# Antibody variants against an AMP-binding enzyme C-terminal domain-containing protein

The target was a bacterial AMP-binding enzyme C-terminal domain-containing protein.

Target sequence (residues cited without a prefix): MLGYNIYPREIDEVLYQHPKVADAATIGMPDEYRGETIKAFIVPKQGQTLTEEEITAFCAEKLAPYKRPKIIEFRKALPKSAVGKILRKVLKEEETDKNKGK

Starting Fv (heavy chain H:, light chain L:, each numbered sequentially): VH: QVQLVQSGAEVKKPGSSVKVSCKASGYKFTIYYINWVRQAPGQGLEWMGRILPGYGTKDYNGKFKGRVTITADKSTSTAYMELSSLRSEDTAVYYCARGERTVSYFVYWGQGTLVTVSS VL: DIVMTQTPLSLPVTPGEPASISCRSSKSLLFVNPMHDLYWYLQKPGQSPQLLIYQASKRASGVPDRFSGSGSGTDFTLKISRVEAEDVGVYYCAQDLSLPYTFGGGTKVEIK

A model of the two together, with the target as the first chain:
């Protein structure tokens, strides 16, 4: 990111508006070229066909360029606390653990 | 490297309980589900339930309704599966397993724990 | 619960010959096109299960090229292009699309 702040909740609220999205969570990721990039985890509604291109087009319509996720990963479910809150920390730590040479 | 090391074999009487442990190492214990799967002699695999250790999130197979309790101890990186009201049909090898990702299929398996229920 | 049905139950093979195992699910395992939540495990004698194939067709780390998975929807196949002695054991298909996770009944592959 070129010095802009990333607000994951704002991005998630836009993603929740997509008619095929059941759930979403956004995190900041280290970028190879210095800084952070945006990764979105998307849970599609059951029985829907949802593509990365559909999400990218939706984000291009609704978000300024620097807020748009560059990385999209589809999941069956997101990690949640016992009270049902999405655990973005778990998703971020999973990415860090994955990059340790696994 | 990811390792899951389980407690030793047990012999139990019908009506009692058993608690099998699964000690994890080589990864951040709190952020991956630990799953429990059993295999009766000469039979297939049966999923029992899972726990997300850092957060206490649990899911159980309804087949075991009320007899299975899955817990975790973050300080020792150990998950537990307790099966109560044991029957002879509960004789099986019990496995713990973890996926490649936080919520995922099973890549890493414990060595298994034989529980024998006999009169 | 999603029922997983494997055939055959027993598969005697001669070393060097191909083998094929079928798995059917009671519901489509399509997650997000083209990904399917279908997995294959091998349990060698006296060992824990090991993952062979994930998402219907992707080989797990360290799995030889002779193993391949295919299929979609409700019908899936595991193929071994040339069976070796070390491939003996029980093969299970499994789904993780929905809870409870369920396994096929197994296919015992043995030499002869």
């Amino acid at each position: 990111m070129l010095g802009y702040n990333i607000y994951p909740r704002e991005i998630d609220e836009v993603l929740y508006q997509h008619p095929k999205v059941a759930d979403a969570a956004t995190i900041g990721m280290p970028d190879e070229y210095r800084g952070e990039t945006i990764k979105a985890f998307i849970v599609p509604k059951q029985g829907q066909t949802l593509t990365e291109e559909e999400i990218t087009a939706f984000c291009a319509e609704k978000l300024a360029p620097y807020k748009r996720p560059k990385i999209i990963e589809f999941r069956k479910a997101l990690p949640k606390s016992a009270v049902g809150k999405i655990l973005r920390k778990v998703l971020k730590e999973e990415e860090t653990d994955k990059n340790k040479g696994k | 490297q990811v390792q899951l090391v389980q407690s030793g074999a047990e012999v139990k009487k019908p009506g009692s309980s058993v608690k099998v442990s699964c000690k994890a190492s080589g990864y951040k214990f709190t952020i991956y589900y630990i799953n429990w799967v059993r295999q009766a002699p000469g039979q297939g695999l049966e999923w029992m339930g899972r726990i997300l250790p850092g957060y206490g999130t649990k899911d159980y197979n309804g087949k075991f309704k009320g007899r299975v309790t899955i817990t975790a101890d973050k300080s020792t990186s150990t998950a537990y599966m307790e099966l109560s009201s044991l029957r002879s049909e509960d004789t099986a090898v019990y496995y713990c397993a973890r996926g490649e990702r936080t919520v995922s299929y099973f890549v890493y398996w414990g060595q298994g724990t034989l529980v024998t229920v006999s009169s | 619960d999603i029922v997983m049905t494997q055939t055959p139950l027993s598969l005697p093979v001669t070393p060097g010959e191909p083998a094929s195992i079928s798995c059917r699910s009671s519901k489509s395992l399509l997650f997000v096109n083209p990904m399917h939540d279908l997995y294959w495990y091998l349990q060698k004698p006296g060992q824990s299960p090991q993952l062979l194939i994930y998402q219907a067709s992707k080989r797990a780390s360290g799995v030889p090229d002779r193993f391949s998975g295919s299929g979609s929807g409700t019908d899936f196949t595991l193929k071994i292009s040339r069976v070796e002695a070390e491939d003996v054991g029980v093969y299970y298909c499994a789904q993780d699309l929905s809870l409870p996770y369920t396994f096929g009944g197994g296919t015992k592959v043995e030499i002869k």

All structures and effects reported here rest on computational prediction of the interface, not on measurement.

## 1. L:D37S

With L:D37S in CDR-L1, computed binding went up sharply from the starting design, the initial reference. Both aspartate and serine lay against K76, but L:Y39 now also formed a hydrogen bond to that lysine. The smaller, neutral side chain may have let K76 settle toward the tyrosine hydroxyl. This candidate became the reference.

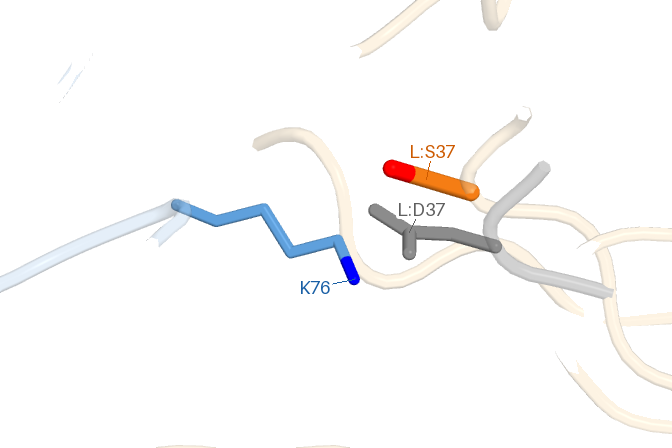
L:D37S beside K76, with the old side chain gray, the new one orange and the target residue blue. In every panel, a dashed line is a polar contact in that particular model; the text follows the consensus of the predictions, so the two can differ.

## 2. H:T57I and H:E100Y

Combining H:T57I in CDR-H2 with H:E100Y in CDR-H3 made the modelled interaction much weaker. H:T57 had hydrogen-bonded to the backbone of K80 and A82, whereas isoleucine, lacking a hydroxyl, only grazed K80 and L87. H:E100 had no stable contact, and its replacement bonded to the G101 backbone. The pose shifted, and H:T102 lost its V90 contact and backbone hydrogen bond to E94. Neither change was kept.

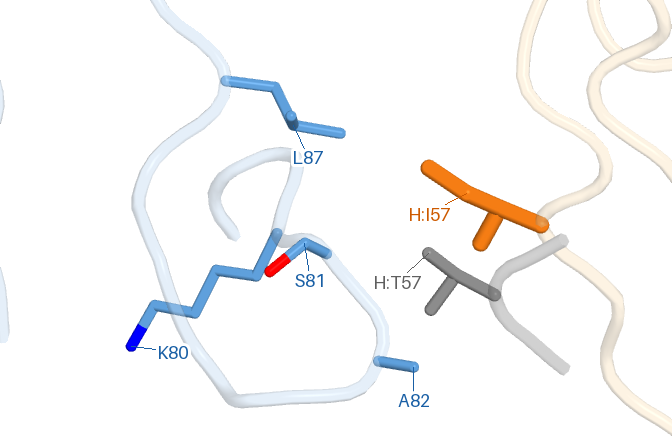
H:T57I with target K80, S81, A82 and L87.

## 3. H:E100Y

On its own, H:E100Y had a strongly negative predicted effect and was discarded. No reliable pose emerged. Because the glutamate had no consistent target partner, contacts did not explain the loss, although a bulky ring might have disturbed CDR-H3. This change could have accounted for the preceding result, leaving the effect of H:T57I unresolved.

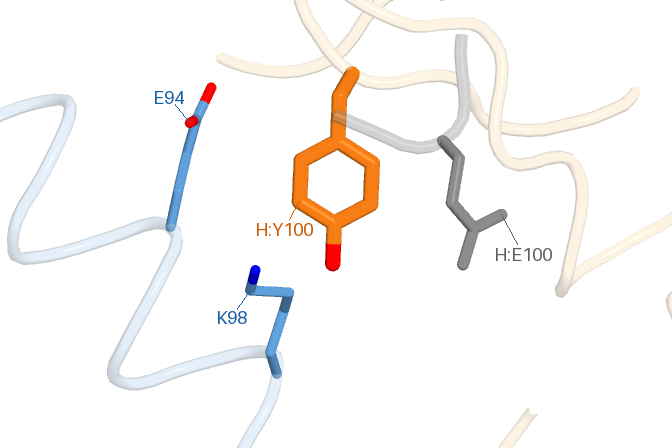
H:E100Y with target E94 and K98.

## 4. H:V103N

H:V103N in CDR-H3 left computed binding about level. Valine had rested on P79, while the polar asparagine only brushed R75 and A77, and H:T102 lost contact with V90. New salt bridges from H:R101 to E94 and E95 may have offset these losses, although the arginine also approached the like-charged K39. The reference was retained.

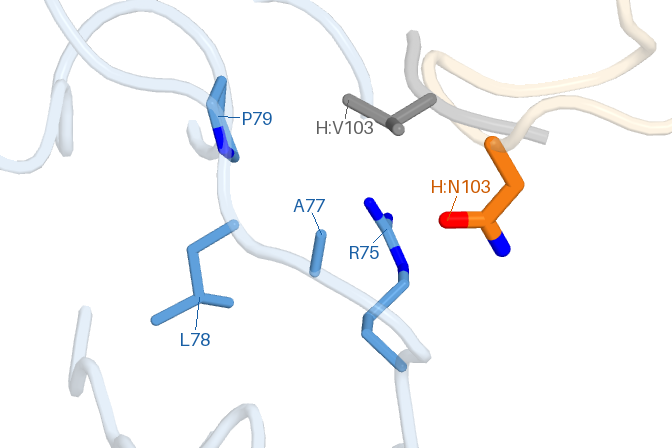
H:V103N with target R75, A77, L78 and P79.

## 5. H:Y32W and L:S98D

The modelled interaction got weaker with H:Y32W in CDR-H1 and L:S98D in CDR-L3. Tryptophan lay against E94 instead of making tyrosine's hydrogen bond to D97, and H:I31 lost its E94 contact. L:S98 and its replacement both scarcely reached Q46. Loss of the tyrosine hydroxyl was thus a plausible cause, though it was not isolated. Both changes were dropped.

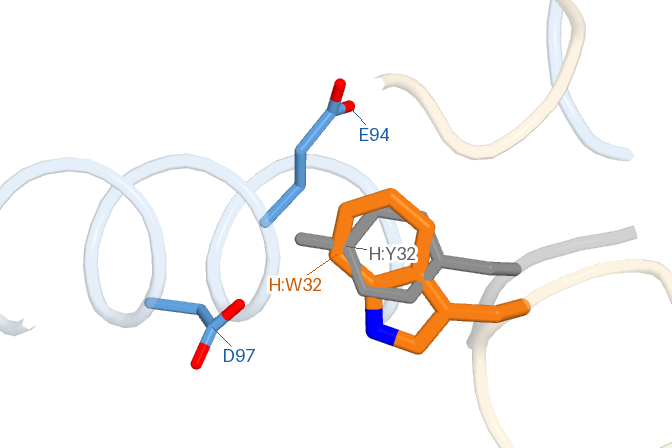
H:Y32W with target E94 and D97.

## 6. L:F31V

For L:F31V in CDR-L1, the predicted effect was negative. The phenyl ring had spanned P44, F74, R75 and K76, of which valine reached only P44 and K76. The smaller side chain probably covered too little of this patch, despite new H:R101 contacts with E95 and K98. Phenylalanine stayed.

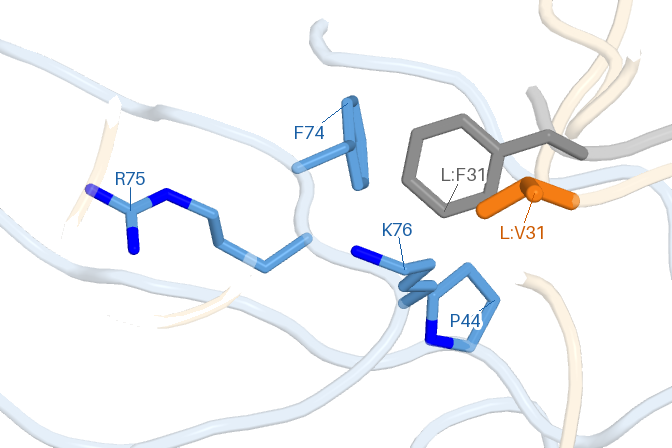
L:F31V with target P44, F74, R75 and K76.

## 7. H:Y55T and L:V32L

Pairing H:Y55T in CDR-H2 with L:V32L in CDR-L1 sent computed binding down. Leucine added P44 and L50 to valine's F74 contact, and its loop gained backbone hydrogen bonds with G47 and Q48. However, H:Y55 had covered L87 and V90, while threonine reached only L87, and H:T57 no longer packed against K80. The heavy-chain losses may have outweighed the light-chain gains. Neither change was adopted.

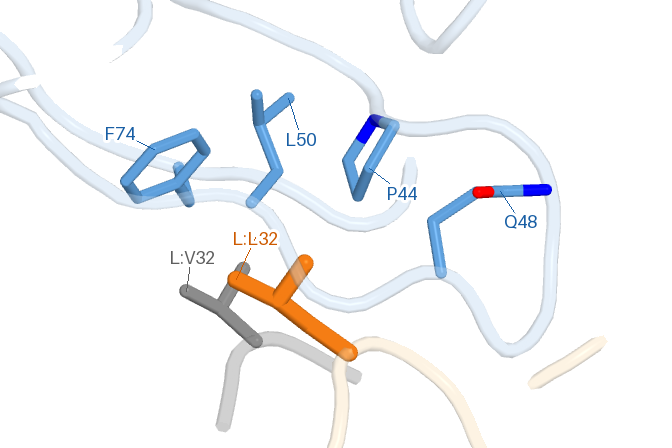
L:V32L with target P44, Q48, L50 and F74.

## 8. H:Y55M

H:Y55M weakened the modelled interaction and was set aside. Methionine kept L87 but exchanged V90 for S81. Packing was also lost from H:T57 to K80 and S81 and from H:T102 to E94, although H:R101 gained contacts with E95 and K98. Hydrophobicity alone seemed insufficient here, perhaps because a flexible chain could not span L87 and V90 as the flat ring had.

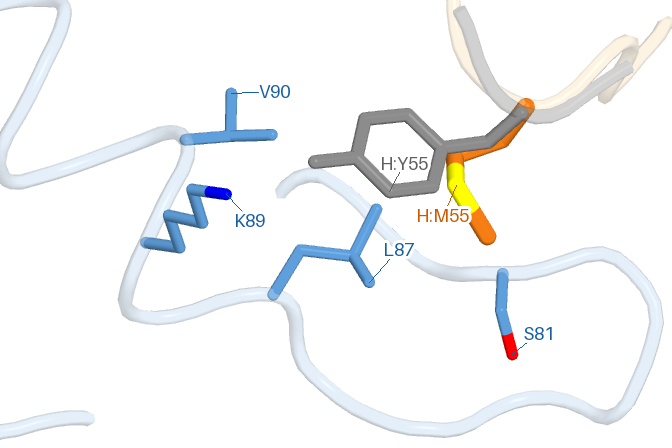
H:Y55M with target S81, L87, K89 and V90.

## 9. H:L52P and H:Y55N

The CDR-H2 changes H:L52P and H:Y55N together had a large negative predicted effect. The candidate could not be placed on the target with confidence. In the reference, H:L52 had lightly touched P79, K80 and L87. Proline may have distorted the loop, while asparagine removed the ring that had covered L87 and V90. The reference stood.

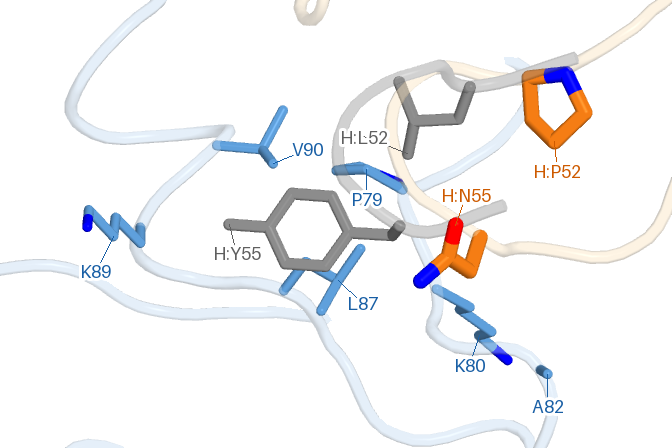
H:L52P and H:Y55N with target P79, K80, L87 and V90.

## 10. H:R101P

After H:R101P in CDR-H3, computed binding fell steeply. Arginine had formed a salt bridge with E73, despite lying near the positive R75 and K98, whereas proline kept only a contact with E94. H:T102 also lost V90 and its backbone hydrogen bond to E94, and H:V103 lost P79. Both the missing charge and a constrained backbone probably contributed. Arginine was retained.

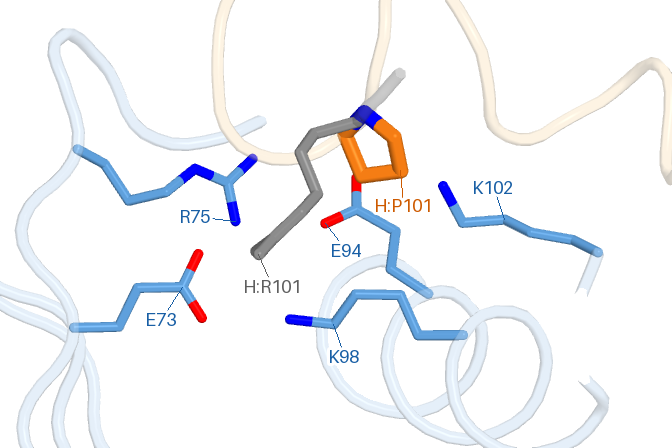
H:R101P with target E73, R75, E94 and K98.

## 11. H:T102V and H:V103I

With H:T102V and H:V103I in CDR-H3, the modelled interaction got stronger. H:V102, similar in shape to threonine, preserved the V90 and E94 contacts and the hydrogen bond from its own backbone to E94. H:I103 extended the earlier P79 contact to A77 and L78. H:R101 gained a salt bridge to E94, while H:I31 lost contact with that residue. Fuller nonpolar packing was a plausible explanation, but neither change was tested alone. This candidate became the reference.

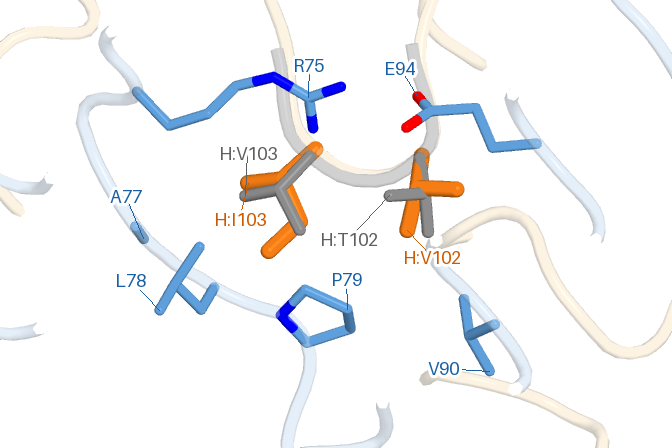
H:T102V and H:V103I with target A77, L78, P79, V90 and E94.

## 12. H:Y55G and L:L97Y

H:Y55G, together with L:L97Y in CDR-L3, lowered computed binding greatly. No dependable pose was obtained. Glycine removed the side chain covering L87 and V90, and tyrosine added bulk where leucine had only skimmed Q46 and K76. The result fitted the earlier H:Y55 replacements, though L:L97Y may also have contributed. Neither was carried forward.

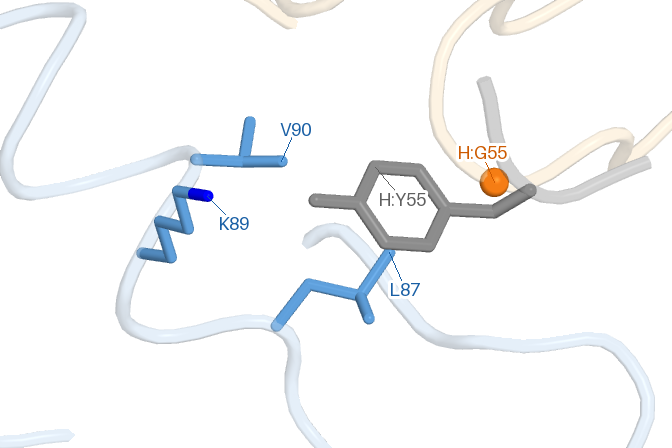
H:Y55G with target L87, K89 and V90.

## 13. H:Y55M and L:F31L

For H:Y55M with L:F31L, the predicted effect was strongly negative, and the reference was kept. The pose was too uncertain to assign new contacts. Two aromatic rings had been removed, one from L87 and V90 and the other from the patch around P44 and F74, which may have loosened the hold of both chains at once.

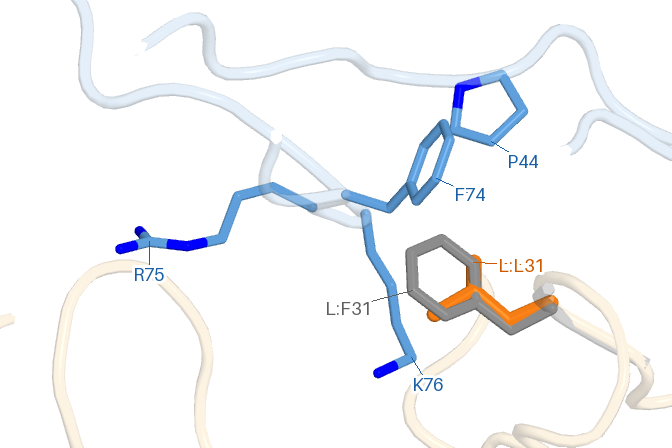
L:F31L, laid onto the reference pose, with target P44, F74, R75 and K76.

## 14. L:V32R

L:V32R made the modelled interaction weaker and was not retained. Arginine kept valine's F74 contact and added a hydrogen bond to the L50 backbone, while H:T57 lost its packing against K80. These contacts did not clearly explain the decline. Placing a charge beside the nonpolar F74 may have cost more than the new bond returned.

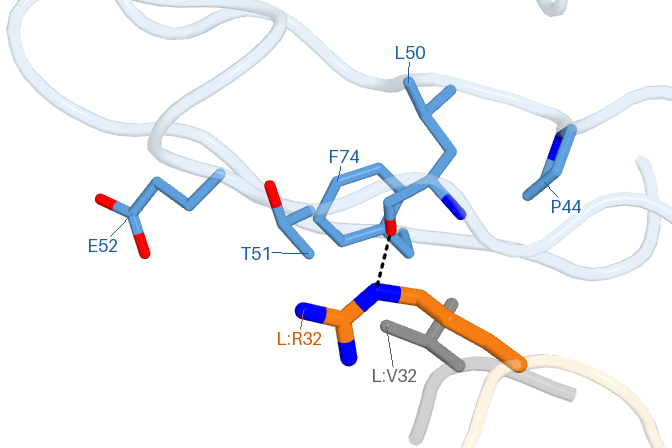
L:V32R with target P44, L50, T51, E52 and F74.

## 15. L:Y39R

With L:Y39R in CDR-L1, computed binding went down. Tyrosine had hydrogen-bonded to K76, whereas arginine found no lasting partner, and H:R101 lost its salt bridge to E94. A positive side chain was probably ill suited to the lysine, since it could not accept the hydrogen bond and would repel the charge. The change was discarded.

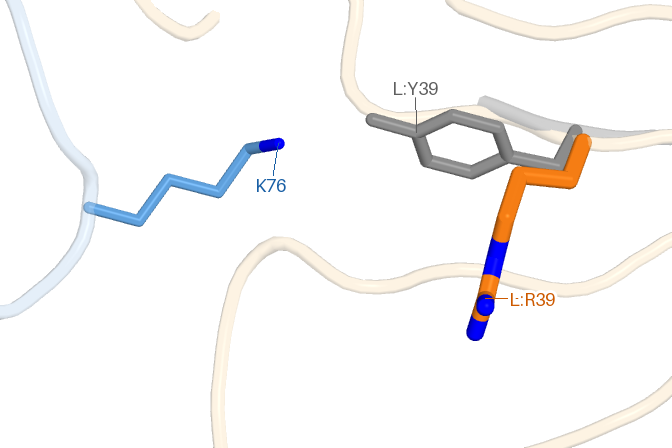
L:Y39R with target K76.

## Final design and target preferences

Candidate 11, carrying L:D37S, H:T102V and H:V103I, was the best overall. Its computed binding was far above that of the starting design, and its interface was predicted with moderate confidence.

Final sequence: VH: QVQLVQSGAEVKKPGSSVKVSCKASGYKFTIYYINWVRQAPGQGLEWMGRILPGYGTKDYNGKFKGRVTITADKSTSTAYMELSSLRSEDTAVYYCARGERVISYFVYWGQGTLVTVSS VL: DIVMTQTPLSLPVTPGEPASISCRSSKSLLFVNPMHSLYWYLQKPGQSPQLLIYQASKRASGVPDRFSGSGSGTDFTLKISRVEAEDVGVYYCAQDLSLPYTFGGGTKVEIK

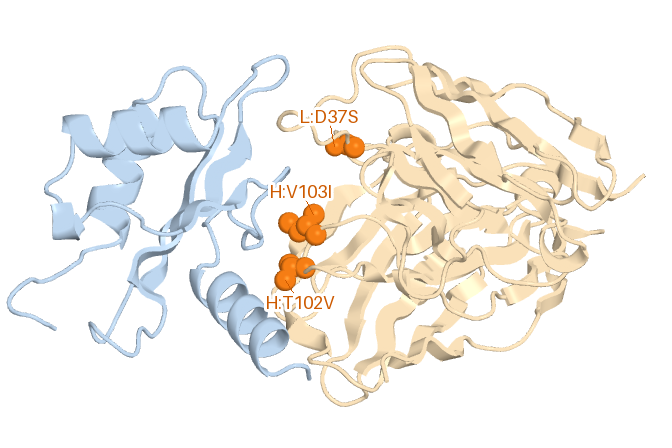
The final complex, with the target pale blue, the binder pale orange and the side chains changed from the start as orange spheres.

The predictions favored aromatic rings on two target patches, with H:Y55 over L87 and V90 and L:F31 across P44 and F74 to K76. Around K76, they favored a small, neutral L:S37 and the hydrogen-bonding L:Y39, alongside a salt bridge from L:D96, which was never varied. In CDR-H3, they preferred a positive H:R101 facing E73, E94 and E95, followed by the branched nonpolar pair H:V102 and H:I103 against V90 and the A77 to P79 loop. H:Y32 and H:T57 supplied hydrogen bonds to D97 and to the K80 and A82 backbone, respectively, although support for keeping their hydroxyls came only from paired changes.

The predictions disfavored nonaromatic replacements for H:Y55 or L:F31, arginine in place of L:V32 or L:Y39, proline in place of H:R101, and tyrosine in place of H:E100, even though that glutamate had no stable contact with the target.